Interviewer: The target is the divalent-cation tolerance protein CutA from Blastopirellula: MEAIIIYTTAASMEEAEHIADALVSGRLAACVQIMPGVRSVYNWRGKISQSEEVLCVIKTEAKRFKEIAQTVEQIHSYDVPELVAVPIVHGSINYLSWLNDQVGTES

The starting nanobody, numbered sequentially along its chain, is: QVQLQESGGGLVQPGSSLRLSCAASGFTFDRHSMAWVRQAPGKGPEWVSSISRGGYWTWYATSVKGRFSISRDNPSKTLYLQMNSLRPEDSAVYYCARDDRFRGQSSEEYRGQGTQVTVSS

Modelled complex:
Amino acid sequence: MEAIIIYTTAASMEEAEHIADALVSGRLAACVQIMPGVRSVYNWRGKISQSEEVLCVIKTEAKRFKEIAQTVEQIHSYDVPELVAVPIVHGSINYLSWLNDQVGTES
Amino acid sequence: QVQLQESGGGLVQPGSSLRLSCAASGFTFDRHSMAWVRQAPGKGPEWVSSISRGGYWTWYATSVKGRFSISRDNPSKTLYLQMNSLRPEDSAVYYCARDDRFRGQSSEEYRGQGTQVTVSS
Repeated sequence: MEAIIIYTTAASMEEAEHIADALVSGRLAACVQIMPGVRSVYNWRGKISQSEEVLCVIKTEAKRFKEIAQTVEQIHSYDVPELVAVPIVHGSINYLSWLNDQVGTES
Repeated sequence: QVQLQESGGGLVQPGSSLRLSCAASGFTFDRHSMAWVRQAPGKGPEWVSSISRGGYWTWYATSVKGRFSISRDNPSKTLYLQMNSLRPEDSAVYYCARDDRFRGQSSEEYRGQGTQVTVSS
């Protein structure tokens, strides 16, 4: 098991909730935390731009990343959504066991 | 090369329906949001509707909300606009456009030759 956190940002709470529902109900993610009030600063077409966004913090396993990316890209309002992952280097044993049970498949 | 070819326009009476189609080629269709833009004679272009790359999100100008419905079929690389309850003020050349949506930004990058819709009493 390689537990990871995936970050993606959404244009609205409604979008973030749809993403979370799709990932959790599809057993692709164990948990999605939704954090509104994110201000993003970035360069777009040569100009420093800003957006108000909603952050999704997705708890899952590395083997699920491709399926999550496909799902998110299908339903995301952006053409190029942020989808980046970091490894969970430490976690409590009981939490990591629960995470694996949510997204693990029989095999 | 990006190519967009609109069709389905025509002359109709008020209250009628039309379905516009846009055939896309020269790019990966399912990786881009798409839009419909219209332009009446002597006026600037007016955004009508947009749809996200997977079709999950749709947006409409206030003037057409409730009457028009945008959709797409990604396997056939085709964008649609169903226009119901047409009014004389809907008369325009309708253009299919490839959109560029990035984080809270949006810009139309390309458009086709357009199809004429004329609604006359």

All structures and outcomes here come from comparing computed models, and none is measured.

What does R101S, in the binder's CDR3, do?

Designer: Predicted binding is reduced. Serine keeps the backbone hydrogen bonds to target D79 and even adds a bond, while binder S107 loses its packing against target W44. The local contacts don't explain the drop, though arginine may help shape the loop. The starting design remains the running best.

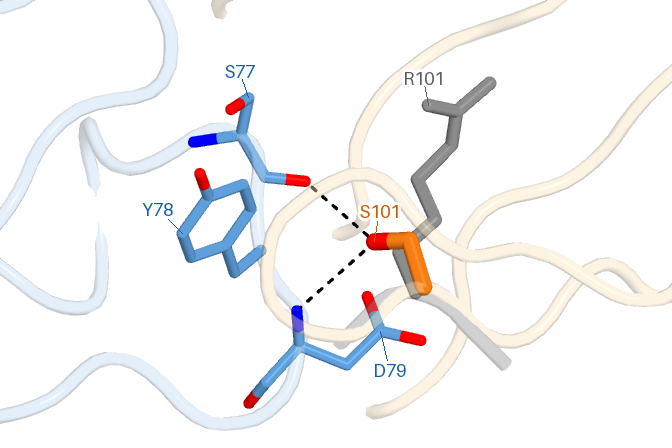
R101S near target S77, Y78 and D79, with the old side chain in gray, the new one in orange and target residues in blue. In every panel, a dashed line is a polar contact in that particular model; the text follows the consensus of the predictions, so the two can differ.

Interviewer: What about G104K in the same loop?

Designer: It scores far below the running best. The glycine only grazes target S51 and Y78, and with lysine the binder cannot be placed reliably. Perhaps this turn needs glycine's small size or backbone freedom.

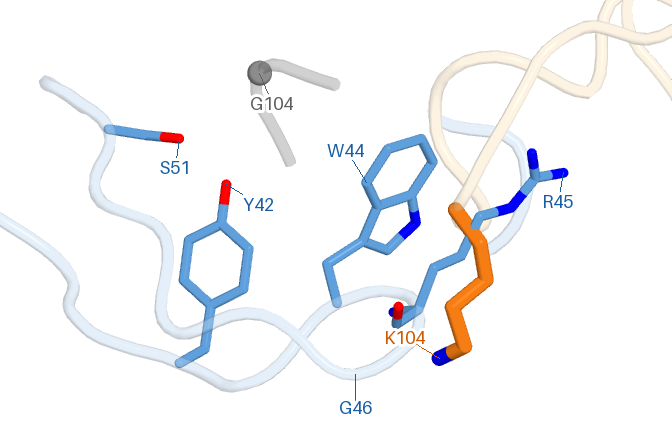
G104K laid onto the earlier pose, near target Y42, W44, R45 and S51.

Interviewer: And R101I/Q105I together?

Designer: The pair is expected to hurt badly. Binder R101 bonds to target D79 through its backbone, while Q105 hydrogen-bonds to target Y42 and rests against Y42 and W44. Isoleucine's side chain cannot form that hydrogen bond, but with two replacements and no dependable pose, neither can be singled out.

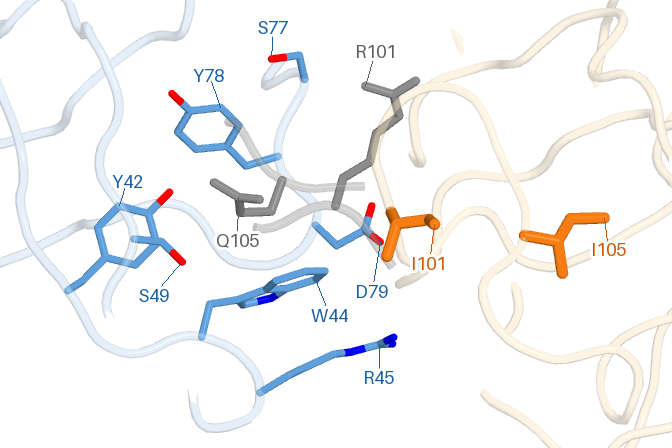
R101I/Q105I laid onto the earlier pose, near target Y42, W44 and D79.

Interviewer: How does S33E, in CDR1, fare?

Designer: It comes out far behind in the prediction, with no settled pose. Binder S33 hydrogen-bonds to target D79 through both backbone and side chain. Glutamate would put a longer, negative group beside that aspartate, probably crowding and repelling it.

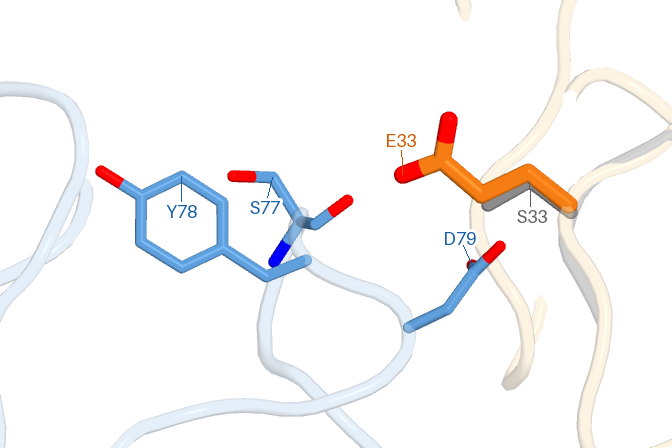
S33E laid onto the earlier pose, near target S77, Y78 and D79.

Interviewer: What happens with R53L in CDR2?

Designer: Predicted binding is greatly reduced. The arginine forms a salt bridge with target E73, bonds to the backbone of target D79 and lies against both. Leucine's side chain offers neither charge nor hydrogen bonds, which may be why the binder's placement becomes uncertain.

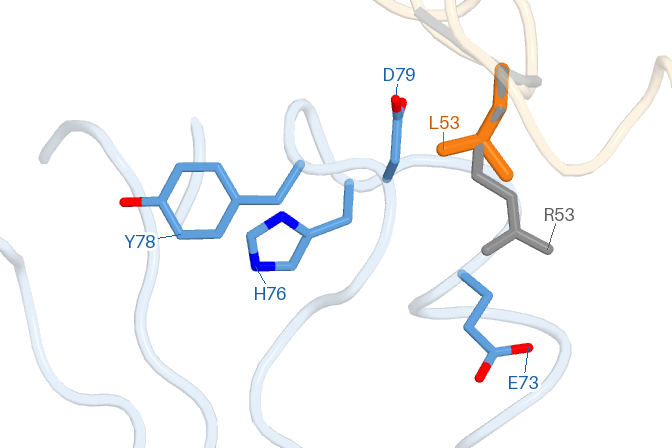
R53L laid onto the earlier pose, near target E73, H76, Y78 and D79.

Interviewer: And R53Y?

Designer: It is predicted to be strongly deleterious, again without a trustworthy pose. Tyrosine can donate a hydrogen bond, but its rigid, neutral ring seems a poor substitute for a flexible positive side chain between target E73 and D79.

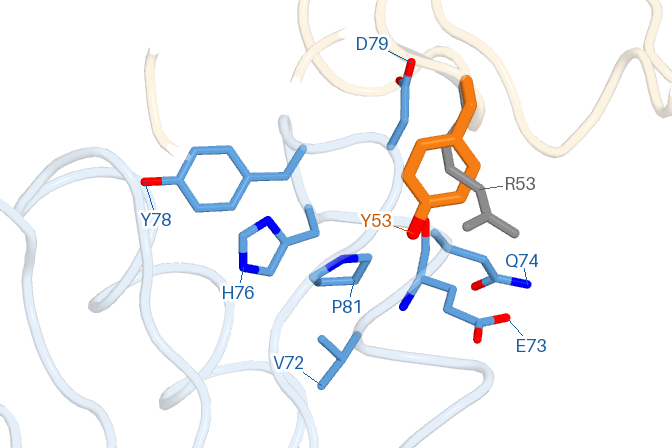
R53Y with target residues including E73, H76, Y78 and D79.

Interviewer: What does the neighbouring replacement S52V do?

Designer: Predicted binding is essentially unchanged. Serine skims target H76 and S77, whereas valine sits against S77, and binder R101 gains a hydrogen bond to that residue's backbone. The added contacts bring no clear advantage, so serine stays.

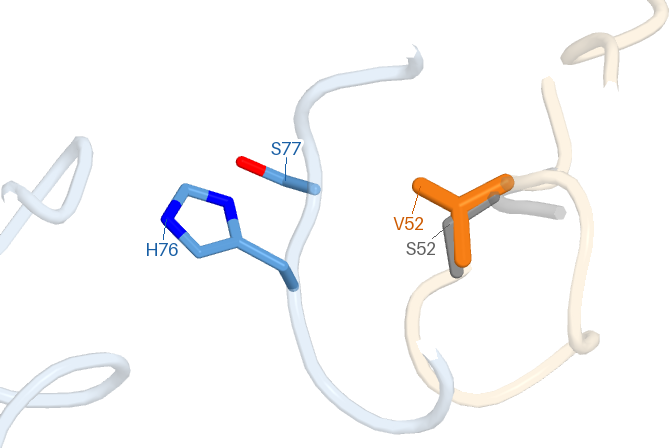
S52V beside target H76 and S77.

Interviewer: Back in CDR3, how does R103L do?

Designer: It scores far below the running best, and the model finds no convincing placement. Binder R103 makes salt bridges with target E53 and E82, hydrogen-bonds to target S40 and lies against target Y42 and Y78. Leucine would presumably leave the polar groups in this acidic patch without a partner.

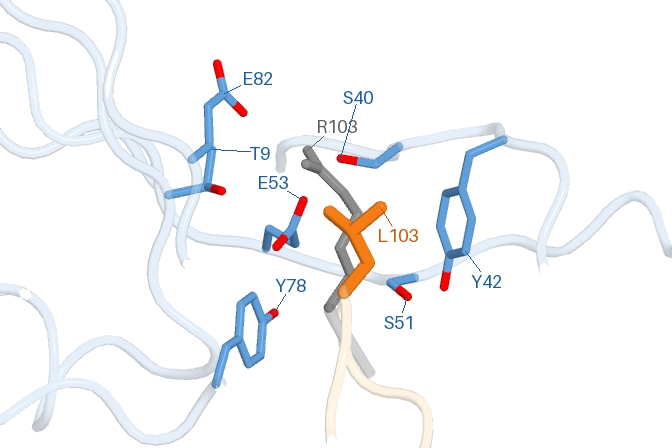
R103L among target S40, Y42, E53, Y78 and E82.

Interviewer: What about Y56A/G104S, spanning CDR2 and CDR3?

Designer: This step is expected to hurt greatly and leaves the pose unresolved. Alanine removes the tyrosine that hydrogen-bonds to target H18 and covers H18 and I75. Serine may also disturb the turn at binder G104, so the cost cannot be assigned to either alone.

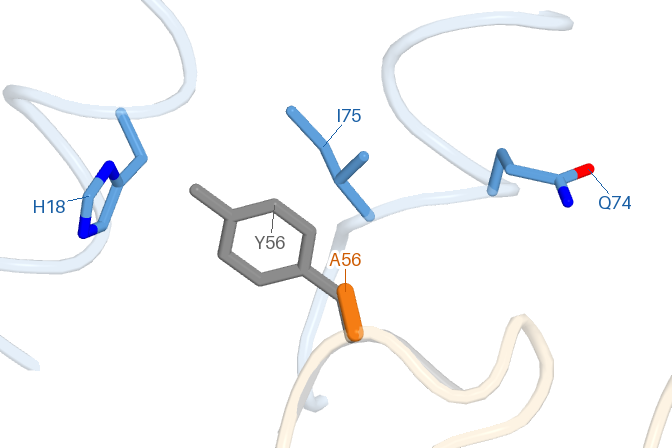
Y56A laid onto the earlier pose, near target H18, Q74 and I75.

Interviewer: And R103Y?

Designer: It is predicted to be neutral. The salt bridges go, but tyrosine hydrogen-bonds to target E82 and packs against target Y42 and E53, while its backbone bonds to target Y42 and S51. Binder R101 gains a bond to the backbone of target S77, and binder F102 and S107 lose their packing against target Y42 and W44, respectively. Set beside leucine, this suggests that reach and a polar tip matter more than charge. Arginine is retained.

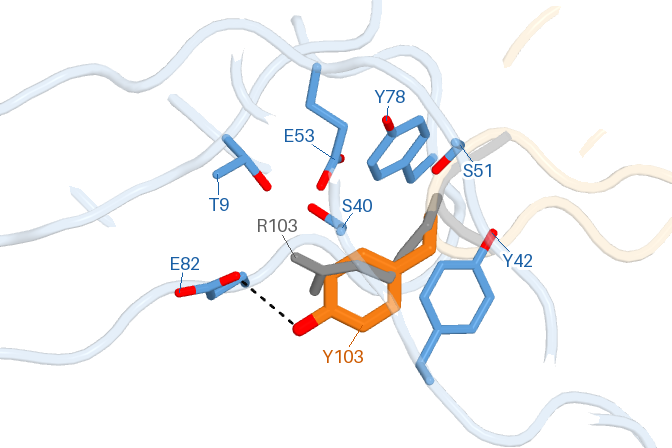
R103Y among target Y42, S51, E53 and E82.

Interviewer: What does S33R do in CDR1?

Designer: It comes out far behind in the prediction, with no reliable pose. Arginine's charge complements target D79, yet it fares poorly just as glutamate does. That points to size, or the loss of serine's short hydrogen bond, as the likely problem.

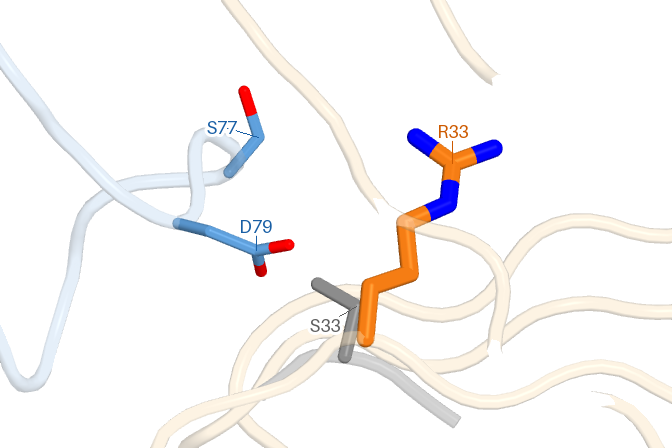
R replacing S at binder position 33 (S33R), beside target S77 and D79.

Interviewer: And S33I?

Designer: Predicted binding is sharply reduced, and the placement is again uncertain. Isoleucine is branched and has no hydroxyl for target D79. Negative, positive and nonpolar replacements all lose here, suggesting a snug site suited to a small hydrogen-bonding residue.

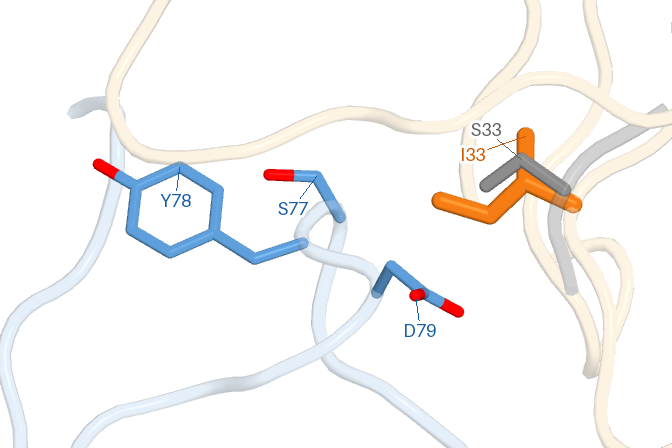
S33I beside target S77, Y78 and D79.

Interviewer: How does G54Y, in CDR2, fare?

Designer: It scores far above the starting design and becomes the running best. Glycine hardly reaches target Q74, whereas tyrosine lies across E73 and Q74. Binder R31 also gains a salt bridge with target E73, and binder R53 adds hydrogen bonds to the backbones of target E73 and Y78. The ring appears to cover unused surface and help seat its neighbours.

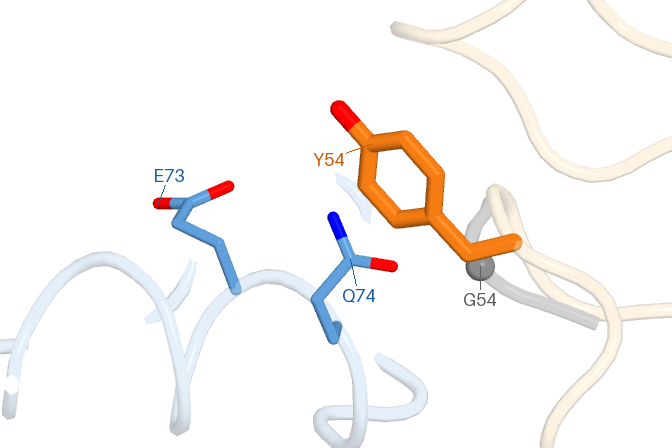
G54Y beside target E73 and Q74.

Interviewer: On that design, what does R53N/Y54F do?

Designer: It is predicted to be highly deleterious, leaving no credible pose. Asparagine is neutral and probably too short for the arginine's bonds to target E73, Y78 and D79. Phenylalanine keeps the ring that meets target E73 and Q74 but drops the hydroxyl. Earlier steps make position 53 the likelier cause, though this pair doesn't isolate it.

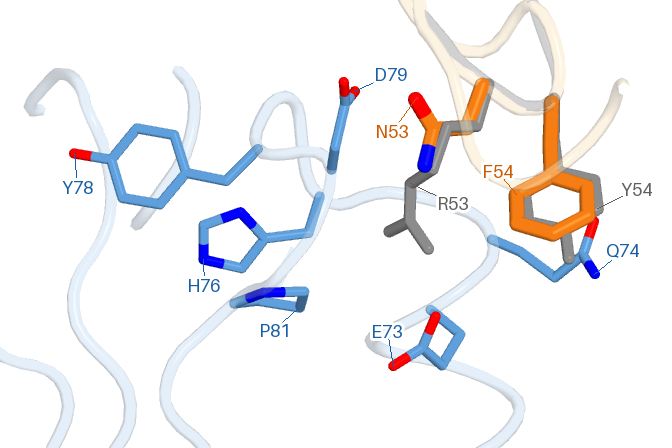
R53N/Y54F laid onto the earlier pose, near target E73, Q74, Y78 and D79.

Interviewer: What about D99I/E108L in CDR3?

Designer: Predicted binding is improved, and both join G54Y in the running best. The contacts don't explain it: binder position 99 only brushes target D79 before and after, and position 108 makes no lasting contact. Removing negative charges may suit this acidic surface, but neither replacement can be credited alone.

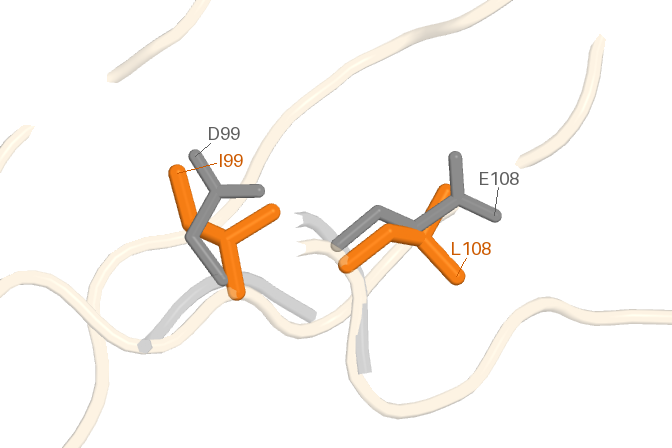
D99I/E108L, with no target residue close enough to be drawn.

Interviewer: And R53Q in CDR2?

Designer: It scores below the running best, so arginine stays. Glutamine still rests against target D79 and bonds to its backbone, but loses the salt bridge to target E73 and the bonds to the E73 and Y78 backbones. A flexible, neutral donor seems to do only part of arginine's job.

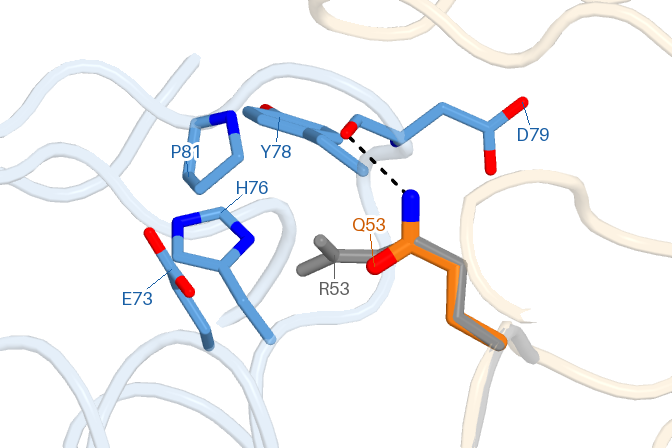
R53Q near target E73, H76, Y78 and D79.

Interviewer: What does D100F do in CDR3?

Designer: It is expected to help and is carried forward. The aspartate has a salt bridge with target R45 but sits close to the like charge of target D79. Phenylalanine instead nestles against target W44, D79 and V80. Binder E109 also loses its salt bridge to R45, so the new packing and relief from repulsion apparently outweigh both lost charge pairs.

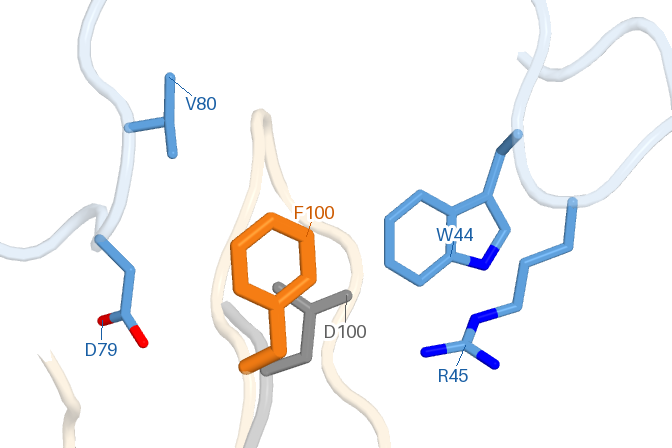
D100F among target W44, R45, D79 and V80.

Interviewer: Which design is best overall?

Designer: The one carrying G54Y/D99I/D100F/E108L, which comes out far ahead of the start in the prediction and has a confidently modelled interface. Its sequence is: QVQLQESGGGLVQPGSSLRLSCAASGFTFDRHSMAWVRQAPGKGPEWVSSISRYGYWTWYATSVKGRFSISRDNPSKTLYLQMNSLRPEDSAVYYCARIFRFRGQSSLEYRGQGTQVTVSS

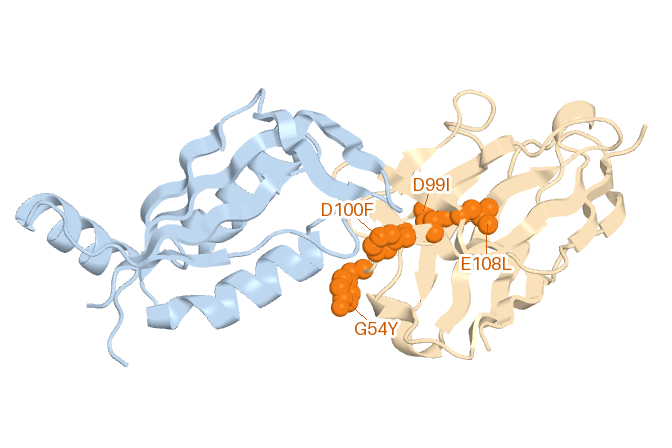
The whole final complex, with the target in pale blue, the binder in pale orange and side chains that differ from the start as orange spheres.

Interviewer: What does this target want from a binder?

Designer: The predictions favor a binder built around target D79, with a small hydrogen-bonding serine at binder position 33 and a backbone bond from R101. They favor arginine at 53, linking target E73 to the nearby backbone, and a long side chain with a polar tip at 103, arginine or tyrosine, facing target E53 and E82.

Around those anchors they favor aromatic packing: binder Y54 against target E73 and Q74, and binder F100 against target W44 and V80. In the model, binder Y56, W57 and W59 cover the patch around target H18, I75 and S77, while binder F102 and Q105 meet target Y42 and W44. Nonpolar residues in place of the acids at binder 99 and 108 are favored as a pair.

The predictions argue against enlarging binder S33, replacing R53, or putting serine at 101, leucine at 103 or lysine at 104, and against placing negative charge beside target D79.